# Tuning a minibinder against adenosylmethionine decarboxylase

Target, adenosylmethionine decarboxylase: MNVMPANPILDSNTFGMEVVLDLYDCNPETIRSKEKLQEYTRELCQVIEMTPYGAPFAERFGLNEAKTAGYSIVQLIETSSITGHFSEEWNSAYINIFSCREFDPEQAAEFSKNFFEANRVETTLHVRK

Starting binder: SLSLSEMIEILREMLAELERMAEEEAESDNESNKFEIFALRLFVESRLREAEEIEASGEEGSEEGEEFKAELEKLLAALEKAIAAAESQ

A model of the two together, with the target as the first chain:
Amino acid sequence: MNVMPANPILDSNTFGMEVVLDLYDCNPETIRSKEKLQEYTRELCQVIEMTPYGAPFAERFGLNEAKTAGYSIVQLIETSSITGHFSEEWNSAYINIFSCREFDPEQAAEFSKNFFEANRVETTLHVRK
Amino acid sequence: SLSLSEMIEILREMLAELERMAEEEAESDNESNKFEIFALRLFVESRLREAEEIEASGEEGSEEGEEFKAELEKLLAALEKAIAAAESQ
């Protein structure tokens, strides 16, 4: 597991943390459904215990190239953000979760892997100063 | 509190910053950060377009316009933090 050591991740000298999730071999129907991506975004907020601010944004872009064509998501939270892009050609997802409050990276990764039925998730943690 | 036109200018500045960040990341191997910047650009463009439509229609003083302004002002603070986080990659 490629995550940071256990608690605490953040202290009074850190601005926040960002977890990058790269998901592979995702369910192609799920990553092409606006409604499913909005559902994912809302449920991810519950998993990381953060209250979403505004409705989940999900729109397709990158349509001029097959590699980049797919949905992007954005969900802002008072102290946090979730962004993501989903490649329809590669059936892959690239998700960034930034927060000024601590959350469990392993829990976020496992939830995301299960939601998209991906066969692999790669997790990278960045602590921001 | 901010006026709608002030918020539009802030959104335009945010979009310009995201465009600069995208240019800096064009040669990067960090695909995840490139996608994050693209998603934020699309979101800011969407918010800017809606704000400009409300301003052009003259509806910023209506109940719906006031709710939009209040919501947008809160979103600007969250957006500023999200952009800063993406830039520090």

All structures and binding effects here are computed predictions, and experiments might show something different.

## Round 1: Phe35→Trp + Phe43→Asn

On the binder's second helix, Phe35 rests against target His85 and Tyr94, and Phe43 against target Phe57, Val74 and Leu76. If we introduce both substitutions, we see much looser predicted binding.

The variant has no reliable placement on the target. Polar asparagine may suit the hydrophobic patch poorly, or tryptophan may be too bulky. The starting design remains the current lead.

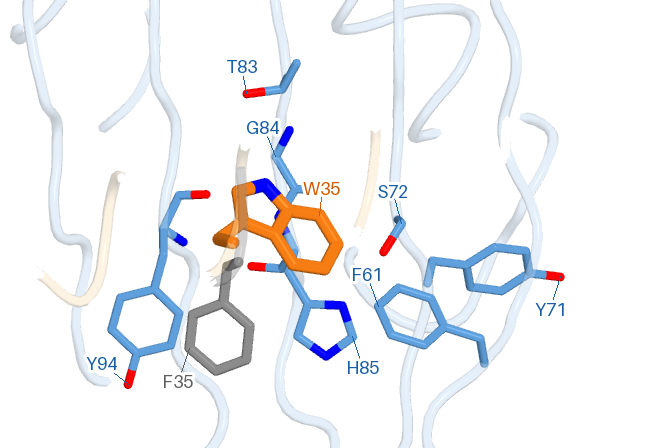
Phe35→Trp overlaid on the starting complex near target His85 and Tyr94, with the old side chain gray, the new one orange and target residues blue. Here and below, any dashes link polar atoms that lie close in one sampled model; the text counts only contacts that most of the models share.

## Round 2: Ser32→Glu

Ser32, on helix 2, lies against target Val20. Set against the current lead, the variant is predicted to be at a disadvantage.

Glu32 still touches Val20 but sits near target Asp22, so repulsion between negative charges is a likely cause. We keep serine.

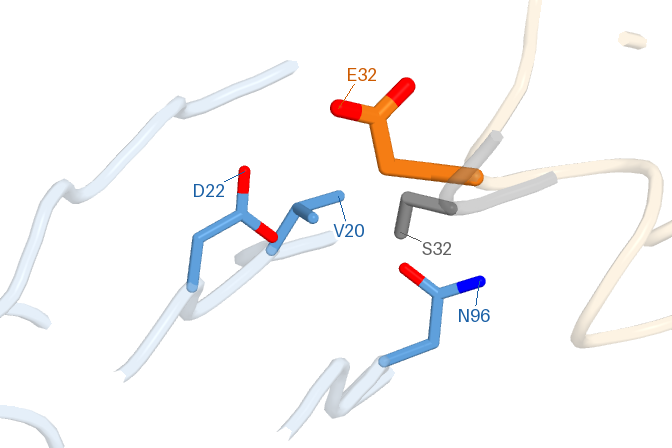
Ser32→Glu with target Val20, Asp22 and Asn96.

## Round 3: Lys74→Val + Gln89→Glu

Lys74, on helix 3, grazes target Tyr53, while the terminal Gln89 hydrogen-bonds to target Glu18 and leans on Arg128. With these substitutions, the modelled binder holds the target far less firmly.

No dependable complex emerges, and we drop the pair. A new negative charge beside Glu18 could be responsible, as could valine's poor fit to a helix.

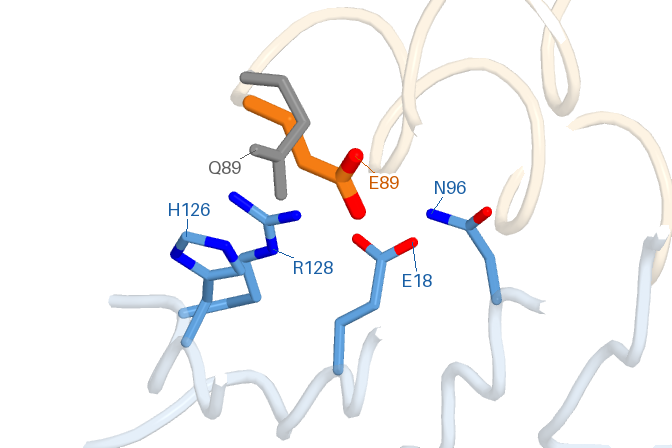
Gln89→Glu overlaid on the lead's complex near target Glu18 and Arg128.

## Round 4: Ser32→Asn + Ala82→Tyr

Ser32 contacts target Val20, and Ala82, on helix 3, brushes target Leu76 and Ser81. If we make both changes, predicted binding loosens sharply.

The binder's position becomes uncertain, so neither change stays. Tyrosine may need more room than alanine leaves, though its effect is not isolated.

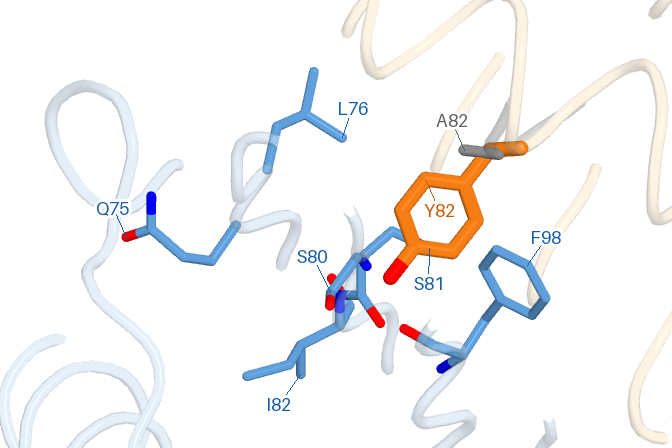
Ala82→Tyr overlaid on the lead's complex near target Leu76, Ser81 and Phe98.

## Round 5: Glu36→Ile + Phe38→Leu

On helix 2, Glu36 touches target Thr83 and hydrogen-bonds to Asn96, despite the like charge of nearby target Glu18. Phe38 meets target Phe61. Between variant and current lead, the predicted advantage goes to the lead.

Leu38 still meets Phe61, while Ile36 touches Asn96 without bonding and loses Thr83. Those losses may outweigh any relief from repulsion.

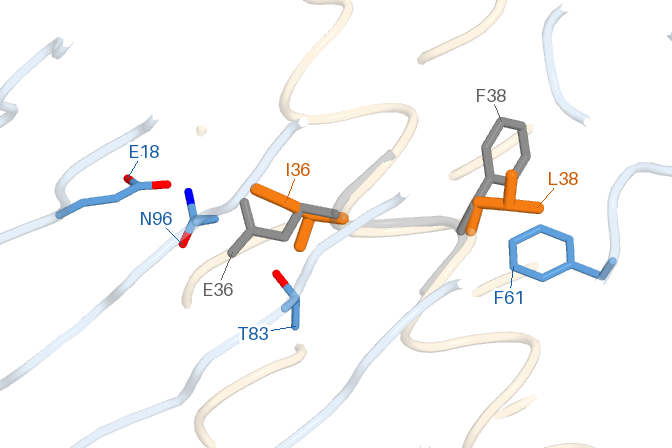
Glu36→Ile + Phe38→Leu with target Glu18, Phe61, Thr83 and Asn96.

## Round 6: Glu36→Gln + Phe43→Ser

Glu36 bonds to target Asn96, and Phe43 covers target Phe57, Val74 and Leu76. With both replaced, the binder is expected to grip much more weakly.

There is no trustworthy arrangement to inspect. Glutamine can still form hydrogen bonds, so losing the large ring at position 43 is the likelier cause. The lead stands.

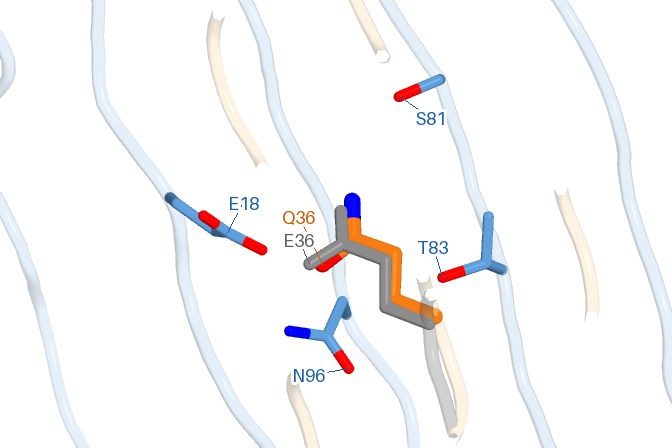
Glu36→Gln overlaid on the lead's complex near target Glu18, Thr83 and Asn96.

## Round 7: Phe35→Asn + Ala85→Ile

Phe35 contacts target His85 and Tyr94, while binder Ala85, on helix 3, touches target Phe98. If we introduce this pair, predicted binding stays about steady.

Asn35 retains only His85, and binder Leu75 loses target Leu76. Meanwhile, Ile85 adds target Phe15, and the backbone of binder Ser32 bonds to target Asn96. Gains and losses may cancel, and the lead is unchanged.

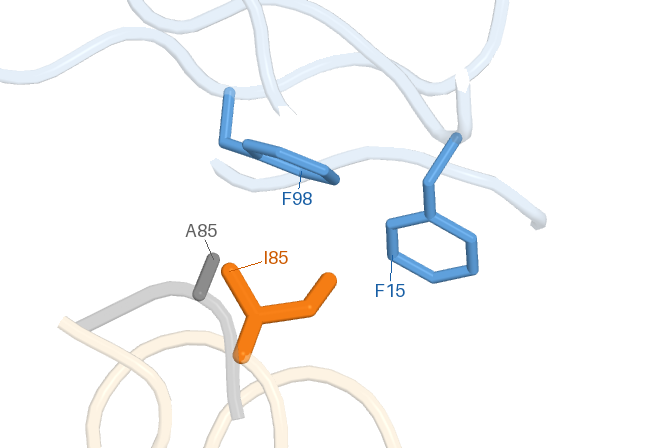
Ala85→Ile with target Phe15 and Phe98.

## Round 8: Glu36→Leu + Leu42→Val

Glu36 engages target Thr83 and Asn96, and Leu42, further along helix 2, spans target Phe57 and Phe61. The computed comparison strongly favors the current lead.

The variant cannot be placed reliably. Leucine cannot make glutamate's hydrogen bond, and valine is shorter than leucine and less suited to helices, so either could contribute.

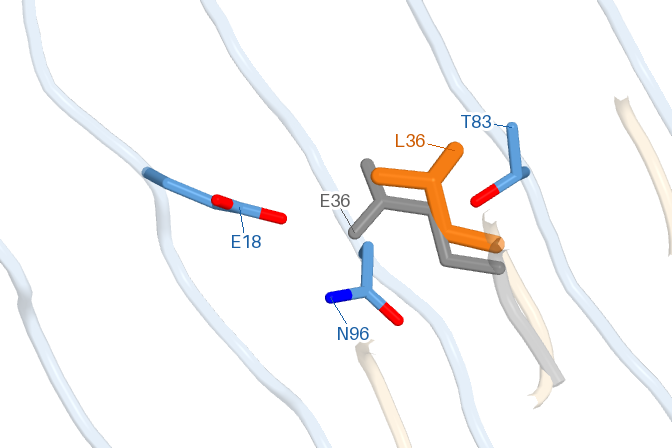
Glu36→Leu overlaid on the lead's complex near target Glu18, Thr83 and Asn96.

## Round 9: Glu31→Tyr + Ala78→Leu

Glu31, on helix 2, only just reaches target Lys67, and Ala78, on helix 3, sits against target Leu76. With these substitutions, the modelled binder holds about as firmly as before.

Tyr31 hydrogen-bonds to Lys67, and Leu78 adds target Tyr53, Ile77 and Glu78. The contacts do not explain why this brings no gain. Neither change is kept.

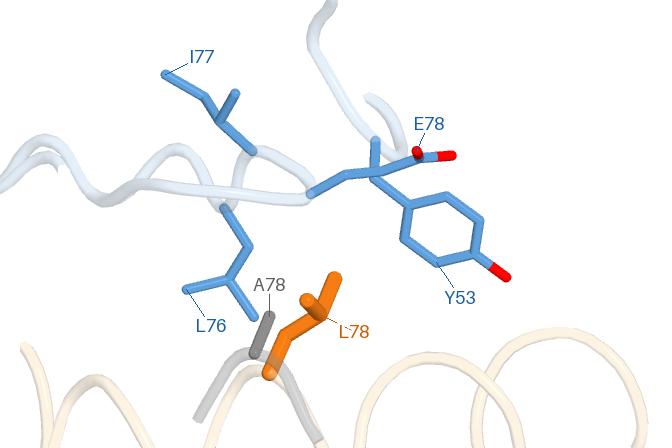
Ala78→Leu with target Tyr53, Leu76, Ile77 and Glu78.

## Round 10: Phe43→Met

Phe43 lies across the target's strand residues Phe57, Val74 and Leu76. If we substitute methionine, we see looser predicted binding.

Met43 reaches the same residues, suggesting that hydrophobicity alone is not enough. A flat, rigid ring probably covers this patch better than a flexible chain, and we keep it.

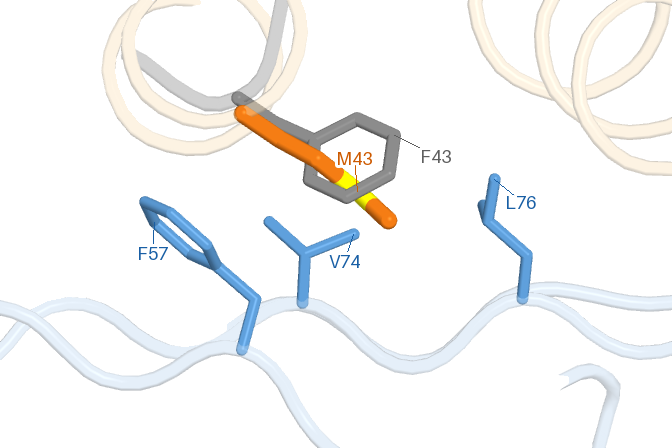
Phe43→Met with target Phe57, Val74 and Leu76.

## Round 11: Phe35→Tyr + Ala82→Asp

Phe35 rests on target His85 and Tyr94, while Ala82 skims target Leu76 and Ser81. Head to head, the current lead has the predicted advantage.

Tyr35 preserves the ring's contacts, and Asp82 hydrogen-bonds to Ser81. A charge beside hydrophobic Leu76 may cost more than that bond returns, although tyrosine could share the blame.

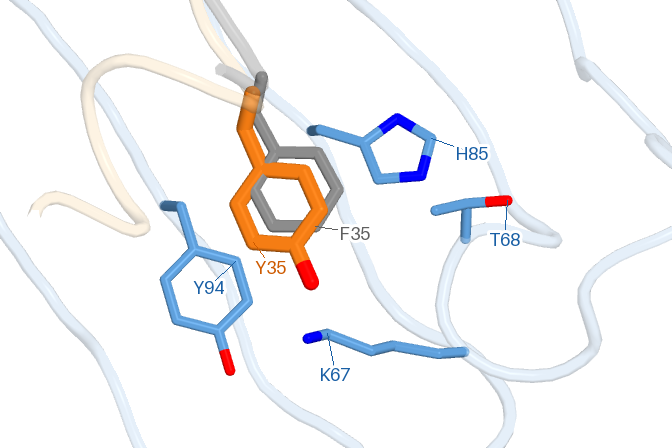
Phe35→Tyr with target Lys67, Thr68, His85 and Tyr94.

## Round 12: Lys74→Arg

Lys74 makes glancing contact with target Tyr53. With arginine, the binder is predicted to hold about as firmly.

Arg74 also just grazes Tyr53, so exchanging positive side chains probably alters little here. Lysine stays.

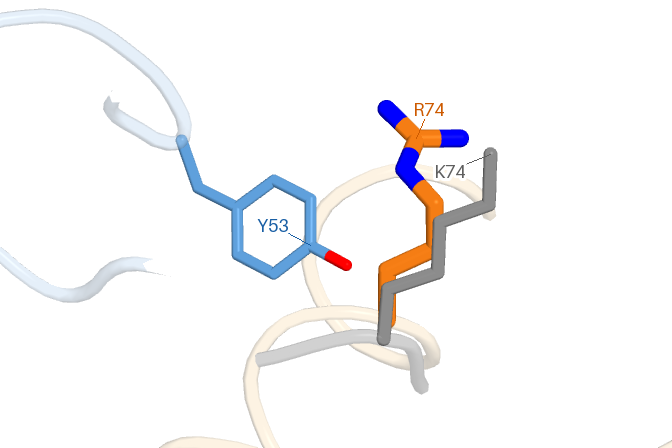
Lys74→Arg with target Tyr53.

## Round 13: Phe35→His

Phe35 sits against the rings of target His85 and Tyr94. If we introduce histidine, computed binding is roughly steady.

His35 keeps both partners, suggesting that a smaller, more polar ring can do the same job. The current lead retains phenylalanine.

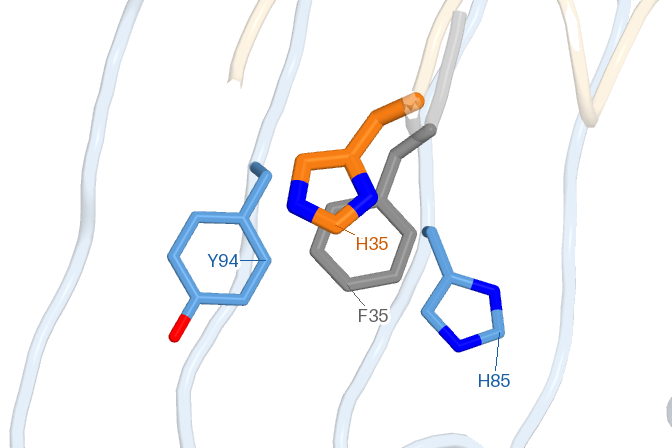
Phe35→His with target His85 and Tyr94.

## Round 14: Phe38→Gln + Leu75→Gln

Phe38 contacts target Phe61, and Leu75, on helix 3, contacts target Tyr53 and Leu76. Against the current lead, the variant has a large predicted advantage.

Both glutamines preserve those contacts. Gln75 also hydrogen-bonds to the backbone of Tyr53, and binder Glu71 now meets target Gly54. Anchoring this target loop may explain the gain, but neither substitution is tested alone. Both carry forward into the new lead.

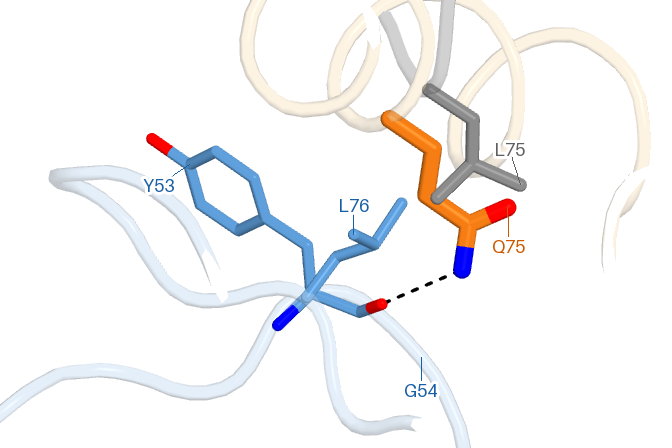
Leu75→Gln with target Tyr53, Gly54 and Leu76.

## Round 15: Phe35→Met

In the new lead, Phe35 still touches target His85 and Tyr94. With methionine, the modelled binder holds less firmly.

Met35 loses Tyr94, which a ring seems better shaped to reach. Asn35 loses it too in round 7, where Ile85 may compensate. We keep phenylalanine.

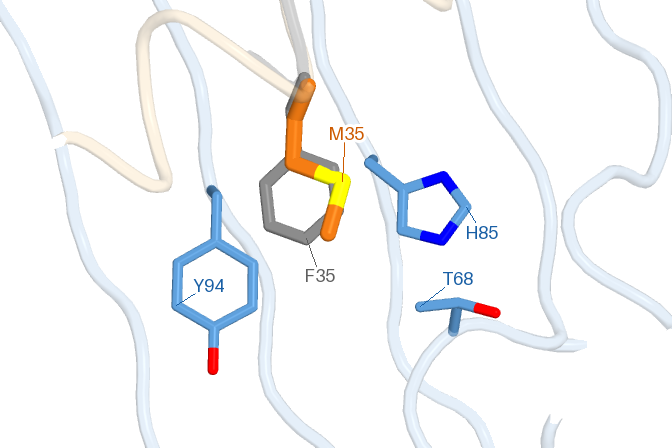
Phe35→Met with target Thr68, His85 and Tyr94.

## Round 16: Glu71→Ile

Glu71, on helix 3, rests against target Gly54. If we introduce isoleucine, we see tighter predicted binding.

Ile71 only brushes target Tyr53 and Gly54, so local contacts do not explain the gain. Farther away, target Arg128 gains a hydrogen bond to the backbone of binder Ala85 and loses contact with binder Gln89, perhaps because the helix shifts. This variant becomes the current lead.

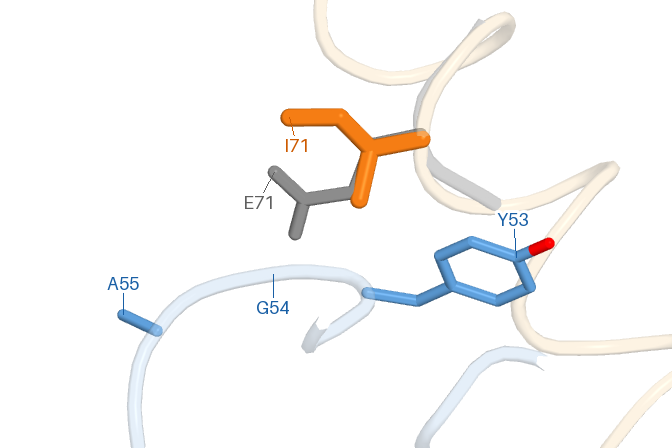
Glu71→Ile with target Tyr53, Gly54 and Ala55.

## Round 17: Ala39→Gln

Ala39, on helix 2, lightly touches target Ser72, Ile73, Val74, Thr83 and Gly84. In this comparison, the current lead is predicted to win by a wide margin.

Gln39 meets Ser72 and bonds to the Gly84 backbone, but binder Phe35 loses target Tyr94, and binder Glu36 loses its packing against target Thr83 and Asn96. The longer side chain probably props the helix away from the sheet.

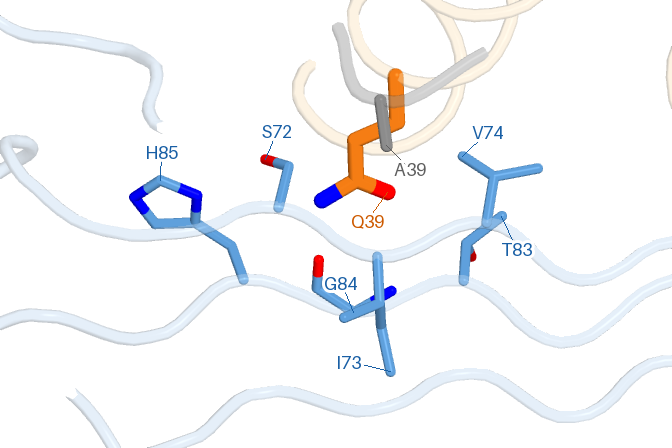
Ala39→Gln with target Ser72, Val74, Thr83 and Gly84.

## Round 18: Gln75→Pro

Gln75 contacts target Tyr53 and Leu76 and bonds to the Tyr53 backbone. With proline, the binder is expected to hold far less firmly.

Pro75 touches both residues but lacks the bond. Binder Ala78 also loses Leu76, and binder Ala85 loses its bond to target Arg128, suggesting that proline distorts helix 3. Glutamine stays.

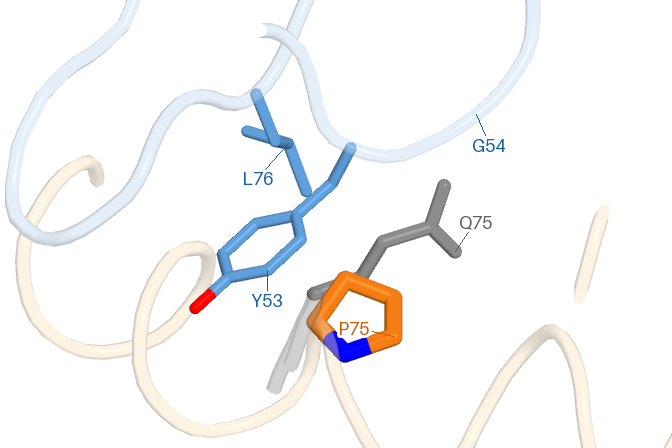
Gln75→Pro with target Tyr53, Gly54 and Leu76.

## Round 19: Leu79→Tyr

Leu79, on helix 3, nestles against target Leu76. If we put tyrosine here, predicted binding becomes much looser.

No credible bound arrangement is found, possibly because the larger ring and its hydroxyl do not fit this hydrophobic spot. We keep leucine.

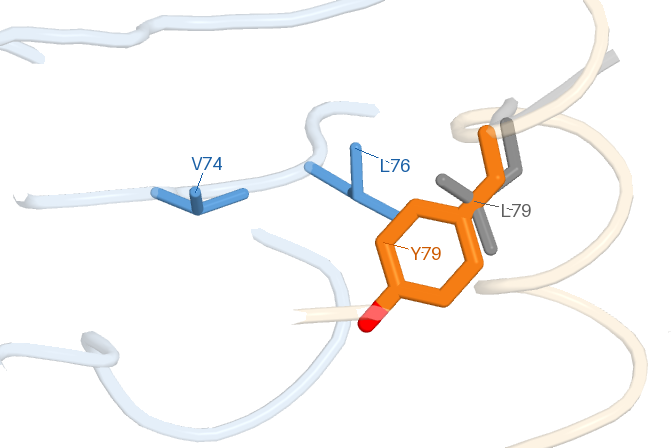
Leu79→Tyr overlaid on the lead's complex near target Val74 and Leu76.

## The resulting design

The best design carries Phe38→Gln + Glu71→Ile + Leu75→Gln and is predicted to bind far better than the start.

Final sequence: SLSLSEMIEILREMLAELERMAEEEAESDNESNKFEIQALRLFVESRLREAEEIEASGEEGSEEGEEFKAILEKQLAALEKAIAAAESQ

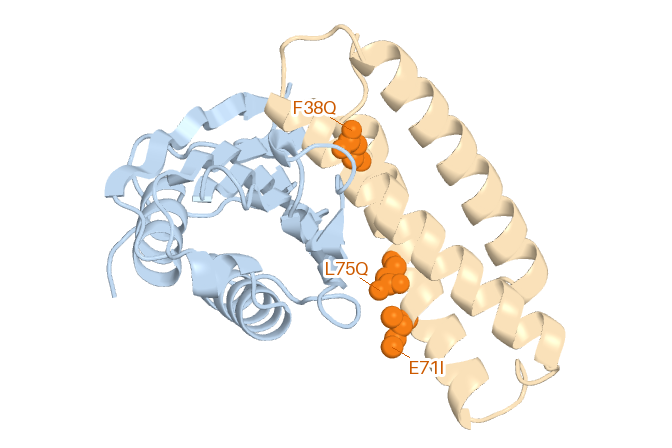
The whole final complex, with the target pale blue, the binder pale orange and side chains that differ from the start as orange spheres.

## What this target wants from a binder

The predictions favor a hydrophobic center, with binder Leu42, Phe43 and Leu79 covering target Phe57, Phe61, Val74 and Leu76. On helix 2, they prefer phenylalanine at 43, a small residue at 39, and a ring such as phenylalanine or histidine at 35, facing target His85 and Tyr94. Binder Ser32 and Glu36 both hydrogen-bond to target Asn96 in the final model and appear worth keeping, though Glu36 is only ever replaced alongside another residue.

On helix 3, they favor isoleucine at 71 and glutamine at 75, which bonds to the backbone of target Tyr53. The benefit of Gln75 is seen together with binder Gln38.

The predictions argue against a negative charge at binder position 32, bulk at 39, tyrosine at 79 and proline at 75, and more tentatively against large or charged residues at 82. An added contact is no guarantee of tighter predicted binding, so check what the rest of the interface gives up to make it.